# Nanobody mutations against a HicA family toxin

The target was a bacterial type II toxin-antitoxin system HicA family toxin.

Target sequence: MTRKAKLYAKARVNPRGLRFAEFVALVKAFGFAFDHQTGSHRIHKHATIGRIVNVQPASDGKAKAVQVRAFLAIIERYGLSLEDEG

Starting nanobody, numbered sequentially: QVQLVESGGGSVQAGGSLRLSCVASGDIRRFHFVGWFRQAPGKEREGVAALDIRDGPKYYADSVKGRFTVSLDNAKNTVYLQMNSLKPEDTALYYCAAIELIPTGPKRYSIKDYWGQGTQVTVSA

Computed backbone of the complex, before any changes:
């Protein structure tokens, strides 16, 4: 669906402007599932490729740009597919 | 087979204007999003402006708001970046990029990213 594609485009062009909930939704749309939480660190894991993504809110309710960029690098490196809402 | 070709870069003095063009070789409506990115030597590439092919402009970096305008001409398969009140900090290699979603199954999509070769913008004090 176009909503998840819009989140991906937003993350690509403006990682600093991605809201925390938008980043969580996008991470899940690429096949990552919540694994565990330690404090503010929400660890998500991709069962097939074995990689993890740490997701934390920044103080302004946004995602952390460093984490968004790291996530996008994983998407590109492994060629992950976008799962649209079922 | 799809190519994005940037043009319109060059050298200008601070306060000047340039208009960048990004021409697509195929139908630009196959994309979902088209954007302008820039990269200065030794720095990470950053997004400058972007538009949704169907809904219009969706993003401007804070550093360019009020000075840059992104627009689409469907008939010419071209996305423009009008750059006004240019500053030396705007000096960079400017890239056009596009995103296409390719269906690979029920509710699954492969993402294809397209990049142009870049066009240099140099703003002298």
């Amino acid at each position: 669906m176009t909503r998840k594609a819009k989140l991906y485009a937003k993350a690509r062009v403006n990682p600093r402007g991605l809201r925390f909930a938008e980043f969580v939704a996008l991470v899940k749309a690429f096949g990552f599932a919540f694994d565990h939480q330690t404090g503010s660190h929400r660890i998500h894991k991709h069962a097939t490729i074995g990689r993890i993504v740490n997701v934390q809110p920044a103080s302004d309710g946004k995602a952390k740009a460093v984490q968004v960029r790291a996530f996008l690098a994983i998407i590109e490196r492994y060629g992950l597919s976008l799962e649209d809402e079922g | 087979q799809v190519q994005l070709v940037e043009s319109g870069g060059g050298s200008v003095q601070a306060g000047g204007s340039l208009r960048l063009s990004c021409v697509a070789s195929g139908d630009i409506r196959r994309f979902h999003f088209v954007g302008w990115f820039r990269q200065a030597p030794g720095k990470e590439r950053e997004g400058v402006a972007a538009l949704d092919i169907r809904d219009g402009p969706k993003y401007y970096a804070d550093s360019v708001k009020g000075r840059f305008t992104v627009s689409l001409d469907n008939a010419k398969n071209t996305v423009y970046l009008q750059m006004n009140s240019l500053k030396p900090e705007d000096t960079a290699l400017y890239y056009c990029a596009a995103i296409e979603l390719i269906p690979t199954g029920p509710k699954r999509y492969s993402i294809k990213d397209y990049w142009g070769q870049g066009t240099q913008v140099t703003v002298s004090a």

All structures and effects on binding were computed, and none was measured experimentally.

## Design 1: phenylalanine at 32, leucine at 99

The nanobody received phenylalanine in place of His32 (CDR1), which had grazed target Thr2, and leucine in place of Ile99 (CDR3), which had contacted target Tyr8 and Ala9. The pair improved predicted binding, and this design became the parent sequence.

Phe32 rested on target Ala5, Leu99 kept Tyr8, and the salt bridge to target Lys6 passed from binder Asp55 to Asp52. Better nonpolar coverage of the helix may have helped, although neither mutation was tested alone.

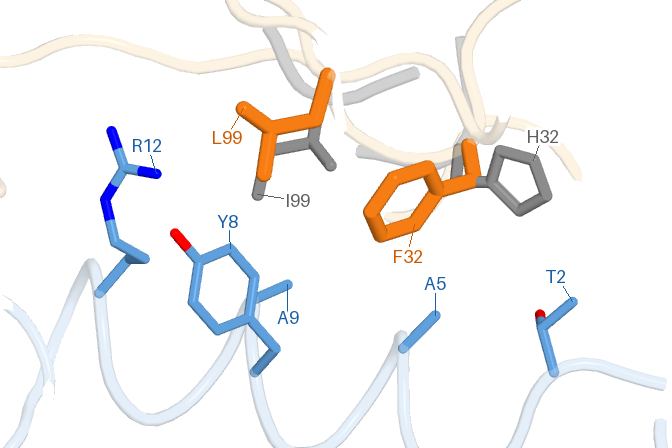
Phenylalanine in place of His32 and leucine in place of Ile99 near target Thr2, Ala5, Tyr8 and Ala9, with old side chains gray, new ones orange and target residues blue. These views use one predicted model apiece and draw its polar contacts as dashes; only those that persist from model to model count as bonds in the text.

## Design 2: tyrosine at 33, tryptophan at 111

Tyrosine was put in place of Phe33 (CDR1), which lay against target Ala9 and Val13, and tryptophan in place of Ile111 (CDR3), which met target Tyr8, Phe30 and Leu82. With these mutations, the modelled complex was much weaker.

Trp111 hydrogen-bonded to Tyr8 and additionally reached target Ile75, Leu80 and Ser81. However, Tyr33 lost Val13, and the Lys6 salt bridge and a hydrogen bond to target Asn14 disappeared. The added bulk may have displaced the nanobody.

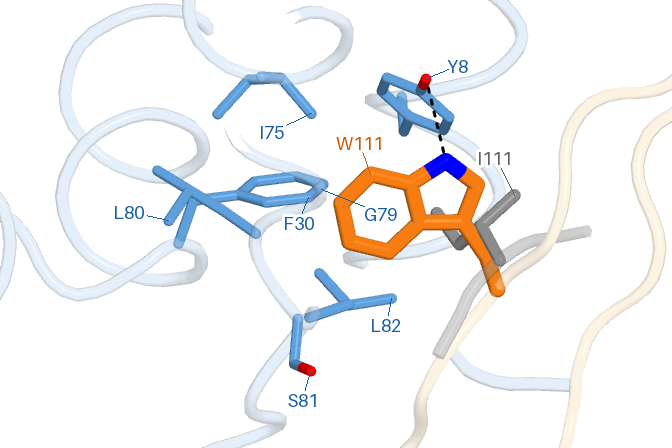
Tryptophan in place of Ile111, with target Tyr8, Phe30, Ile75 and Leu82.

## Design 3: aspartate at 101

This design had aspartate in place of Leu101, a CDR3 residue resting on target Ala5. According to the model, the mutation compromised binding.

Asp101 found no stable partner, and binder Ile111 lost target Phe30. A carboxylate is costly to remove from water and probably suited the alanine methyl group poorly.

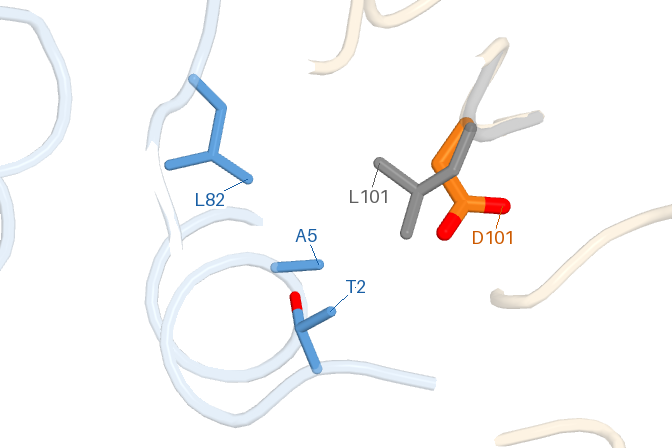
Aspartate in place of Leu101, near target Thr2, Ala5 and Leu82.

## Design 4: glycine at 107

Glycine was introduced in place of Lys107 (CDR3), which formed a backbone hydrogen bond with target Asp84 and a salt bridge with Glu85. The predicted interaction kept about the strength of the parent sequence, which was retained.

Gly107 preserved the backbone bond but lost Glu85. The salt bridge therefore seemed to contribute little, as is common for ion pairs exposed to water.

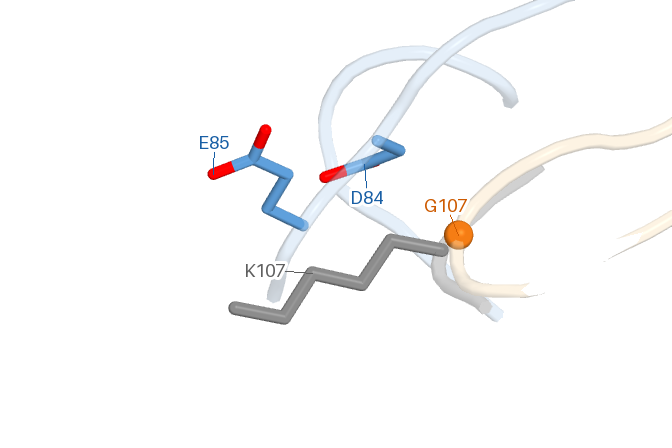
Glycine in place of Lys107, beside target Asp84 and Glu85.

## Design 5: tryptophan at 108, serine at 111

CDR3 received tryptophan in place of Arg108, which had skimmed target Ser81, Leu82 and Glu83, and serine in place of Ile111, the partner of target Tyr8, Phe30 and Leu82. Together they sharply reduced predicted binding.

The nanobody could not be placed reliably. A small polar serine may have left the hydrophobic patch uncovered, but the tryptophan could also have been responsible.

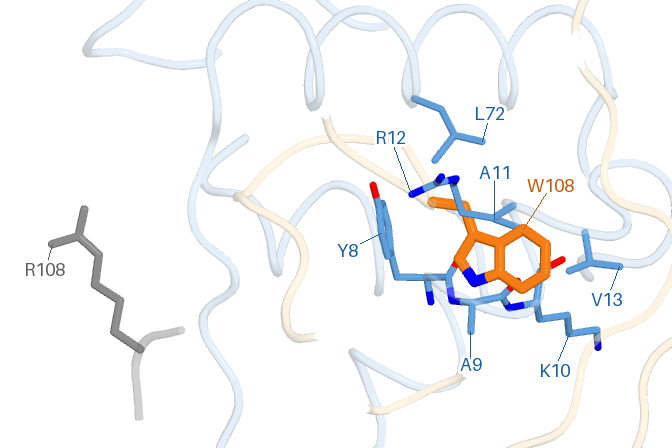
Tryptophan in place of Arg108, with the variant overlaid on the earlier design's pose near target Tyr8, Ala9, Arg12 and Val13.

## Design 6: leucine at 32, glutamate at 52, arginine at 99, isoleucine at 101

The mutations were leucine in place of Phe32, glutamate in place of Asp52 (CDR2), arginine in place of Leu99 and isoleucine in place of Leu101. Phe32 and Leu101 had covered target Ala5, Asp52 had paired with Lys6, and Leu99 had contacted Tyr8. Once these were introduced, the computed complex was far weaker.

No dependable binding orientation emerged. Arginine may have been unfavorable on this arginine- and lysine-rich helix, though its effect was not isolated.

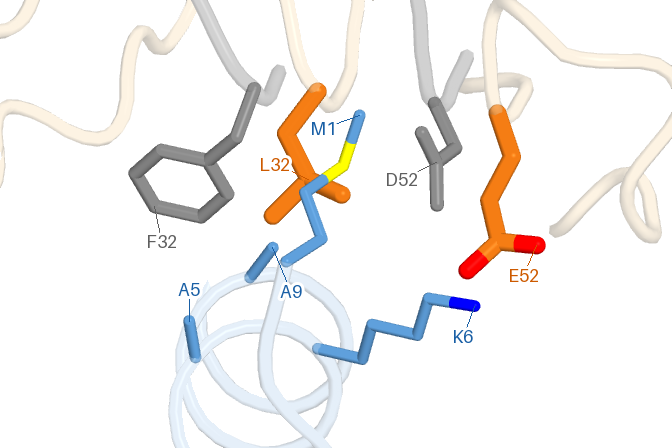
Leucine in place of Phe32 and glutamate in place of Asp52, near target Ala5, Lys6 and Ala9.

## Design 7: threonine at 54, serine at 101

Threonine was used in place of Arg54 (CDR2), which brushed target Thr2, and serine in place of Leu101, which sat on target Ala5. In the prediction, the pair appeared to impair binding.

Thr54 only grazed target Met1 and Lys6, and Ser101 made no lasting contact. Binder Leu99 shifted from target Tyr8 to Ala9, and Ile111 again lost Phe30. The resemblance to design 3 suggested that removing Leu101 was the main cost.

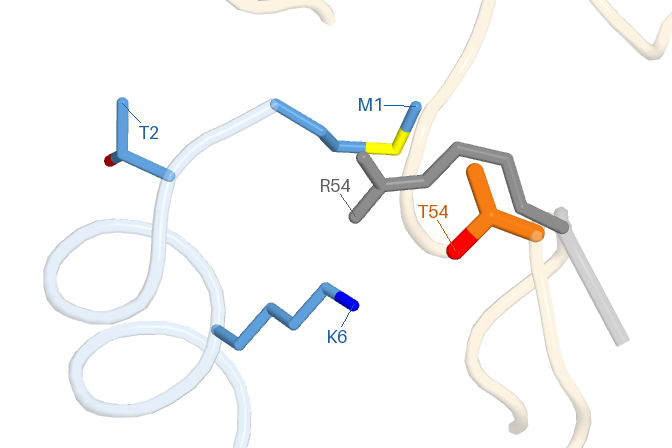
Threonine in place of Arg54, near target Met1, Thr2 and Lys6.

## Design 8: leucine at 54, phenylalanine at 101, arginine at 107, valine at 109

This design combined leucine in place of Arg54, phenylalanine in place of Leu101, arginine in place of Lys107 and valine in place of Tyr109 (CDR3). The old residues had, respectively, brushed target Thr2, covered Ala5, engaged Asp84 and Glu85, and bonded backbone to backbone with Leu82. The modelled interaction lost considerable strength against the parent sequence.

Leu54 sat clear of the target and Arg107 lost Glu85. Yet both backbone bonds survived, Phe101 met target Met1 and Ala5, and Val109 added packing against Leu82. The contacts did not explain so large a loss.

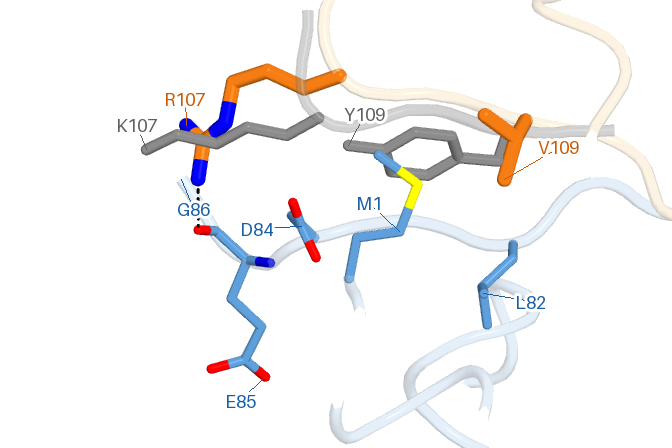
Arginine in place of Lys107 and valine in place of Tyr109, along target Leu82, Asp84 and Glu85.

## Design 9: asparagine at 32, proline at 33, isoleucine at 109, alanine at 111

CDR1 received asparagine in place of Phe32 and proline in place of Phe33, residues that had covered target Ala5, Ala9 and Val13. CDR3 received isoleucine in place of Tyr109 and alanine in place of Ile111, which between them had held target Leu82, Tyr8 and Phe30. The net effect was a large fall in predicted binding.

The position of the complex's partners was left uncertain, plausibly because so much hydrophobic surface was removed at once.

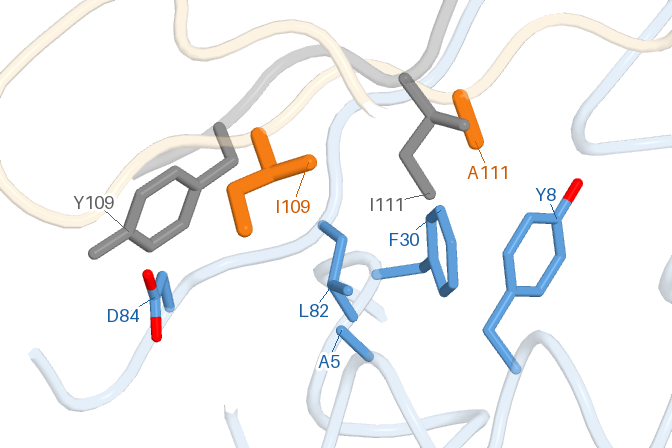
Isoleucine in place of Tyr109 and alanine in place of Ile111, with target Tyr8, Phe30 and Leu82.

## Design 10: valine at 32 and 109

Valine was placed both at Phe32, which contacted target Ala5, and at Tyr109, whose backbone bonded to target Leu82. With both valines present, the predicted complex was weaker.

Val109 kept that bond and lay against Leu82 and Asp84. Val32 met target Met1 instead of Ala5, while binder Phe33 exchanged Val13 for Lys6. The CDR1 fit may have suffered, but both valines remained suspects.

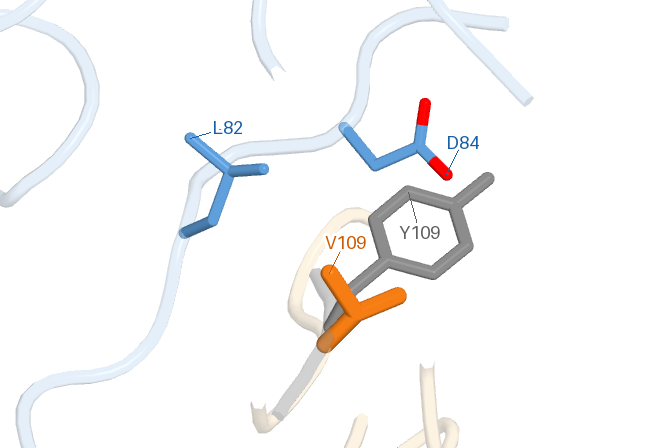
Valine in place of Tyr109, beside target Leu82 and Asp84.

## Design 11: leucine at 110

The sole mutation was leucine in place of Ser110, a CDR3 residue without a persistent target contact. By the calculation, it enhanced binding, and the design became the parent sequence.

Leu110 leaned on target Ser81. The longer side chain probably covered additional loop surface without sacrificing an existing interaction.

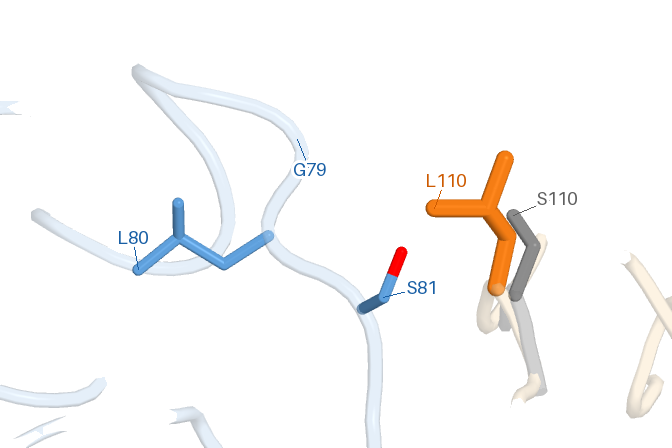
Leucine in place of Ser110, near target Gly79, Leu80 and Ser81.

## Design 12: histidine at 107

Histidine was tested in place of Lys107, which bonded to the target Asp84 backbone and lay against Glu85. The computed interaction was about as strong as that of the parent sequence, and the mutation was not kept.

His107 preserved these contacts and added packing and hydrogen bonding with Asp84. As with glycine, the backbone seemed to matter more than the side chain.

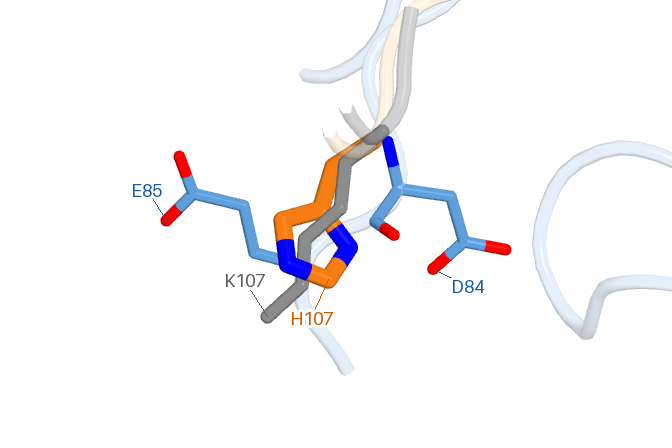
Histidine in place of Lys107, beside target Asp84 and Glu85.

## Design 13: histidine at 107, proline at 111

Histidine in place of Lys107, the neighbor of target Asp84 and Glu85, was combined with proline in place of Ile111, which contacted target Tyr8 and Phe30. The combination raised predicted binding, and both mutations were carried forward.

Both positions kept their partners. Binder Phe32 gained target Lys6 and Tyr109 gained Asp84, while Leu110 lost Ser81. Since histidine alone had been neutral, proline was the likely contributor, perhaps by stiffening CDR3 while remaining nonpolar.

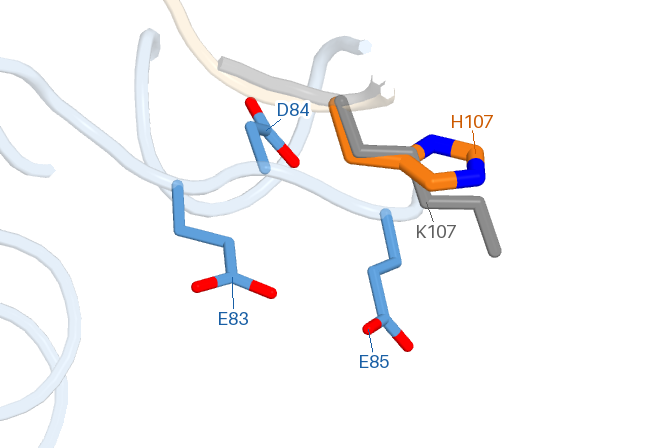
Histidine in place of Lys107, with target Glu83, Asp84 and Glu85.

## Design 14: serine at 52, alanine at 53, valine at 103, leucine at 104

CDR2 received serine in place of Asp52 and alanine in place of Ile53; CDR3 received valine in place of Pro103 and leucine in place of Thr104. Asp52 had by now only grazed target Lys6, Thr104 had grazed Ser81, and the others had no stable contacts. With these mutations, the modelled complex was tighter, giving a new parent sequence.

Of the new residues, only Leu104 reached the target, brushing Ser81. Binder Tyr109 and Pro111 both gained packing against target Leu82, suggesting an indirect effect on loop shape that could not be assigned to any one mutation.

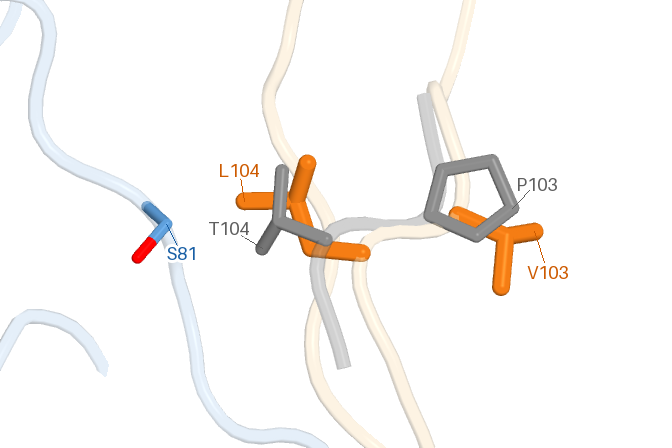
Leucine in place of Thr104 and valine in place of Pro103, with target Ser81.

## Design 15: tryptophan at 99, methionine at 104

Tryptophan was introduced in place of Leu99, which rested on target Tyr8, and methionine in place of Leu104, which skimmed target Ser81. The model indicated that these compromised binding, and they were discarded.

Trp99 spread across target Tyr8, Ala9 and Arg12, while Met104 made no regular contact. The indole may have crowded the helix, although the contacts alone did not account for the decline.

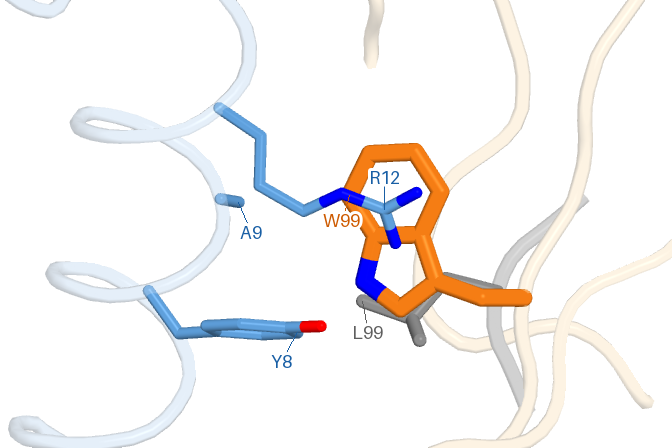
Tryptophan in place of Leu99, against target Tyr8, Ala9 and Arg12.

## Design 16: glutamate at 113

This design had glutamate in place of Asp113 (CDR3), the salt-bridge partner of target Arg12. Its predicted interaction roughly matched the parent sequence in strength, so aspartate was retained.

Glu113 kept the salt bridge and added a hydrogen bond to target Tyr8. Either acid appeared able to supply the charge.

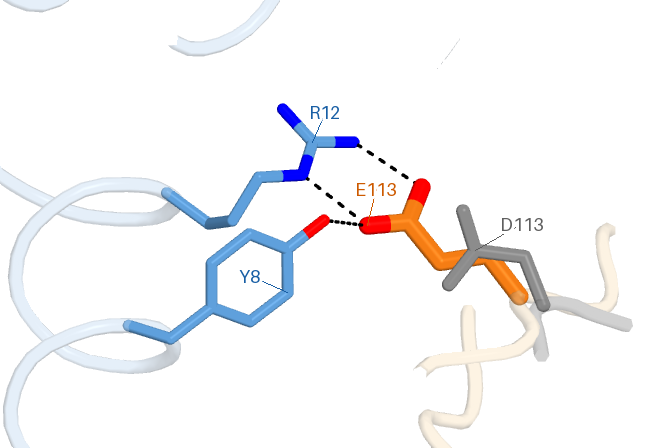
Glutamate in place of Asp113, with target Tyr8 and Arg12.

## Best design and preferences of the target

Design 14 was the best overall, with a confidently modelled interface and much stronger predicted binding than the starting nanobody. It carried the mutations from designs 1, 11, 13 and 14.

Final sequence: QVQLVESGGGSVQAGGSLRLSCVASGDIRRFFFVGWFRQAPGKEREGVAALSARDGPKYYADSVKGRFTVSLDNAKNTVYLQMNSLKPEDTALYYCAALELIVLGPHRYLPKDYWGQGTQVTVSA

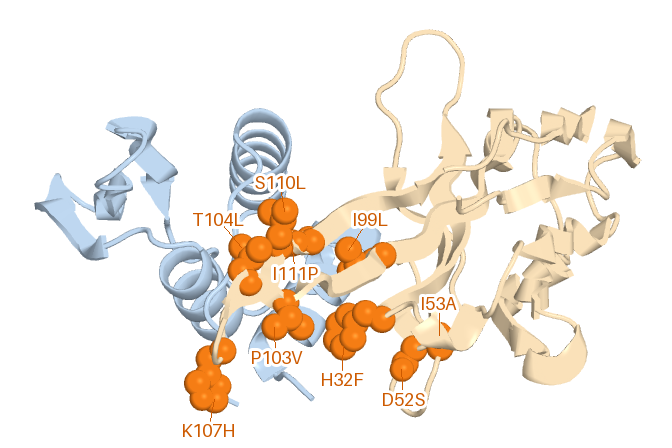
The final complex, with the target pale blue, the nanobody pale orange and side chains differing from the start as orange spheres.

The predictions favored nonpolar coverage of the target's N-terminal helix: binder Phe32 and Leu101 on Ala5, Leu99 on Tyr8, and Phe33 on Ala9. Binder Tyr59 lay along Ala9, Lys10 and Val13, framework Tyr60 and Asp62 hydrogen-bonded to target Asn14, and an acid at 113 paired with target Arg12.

Along the target's C-terminal loop, they favored backbone bonds from binder 107 and 109 to Asp84 and Leu82, with latitude in the side chain at 107. Leucine suited position 110 beside target Ser81, and compact, nonpolar proline suited 111 against target Tyr8, Phe30 and Leu82.

The predictions disfavored small polar or acidic residues at 101. Designs that replaced either CDR1 phenylalanine, or had tryptophan or arginine at 99, or tryptophan, serine or alanine at 111, also fared worse, though always alongside other mutations. Additional contacts alone did not ensure better predicted binding.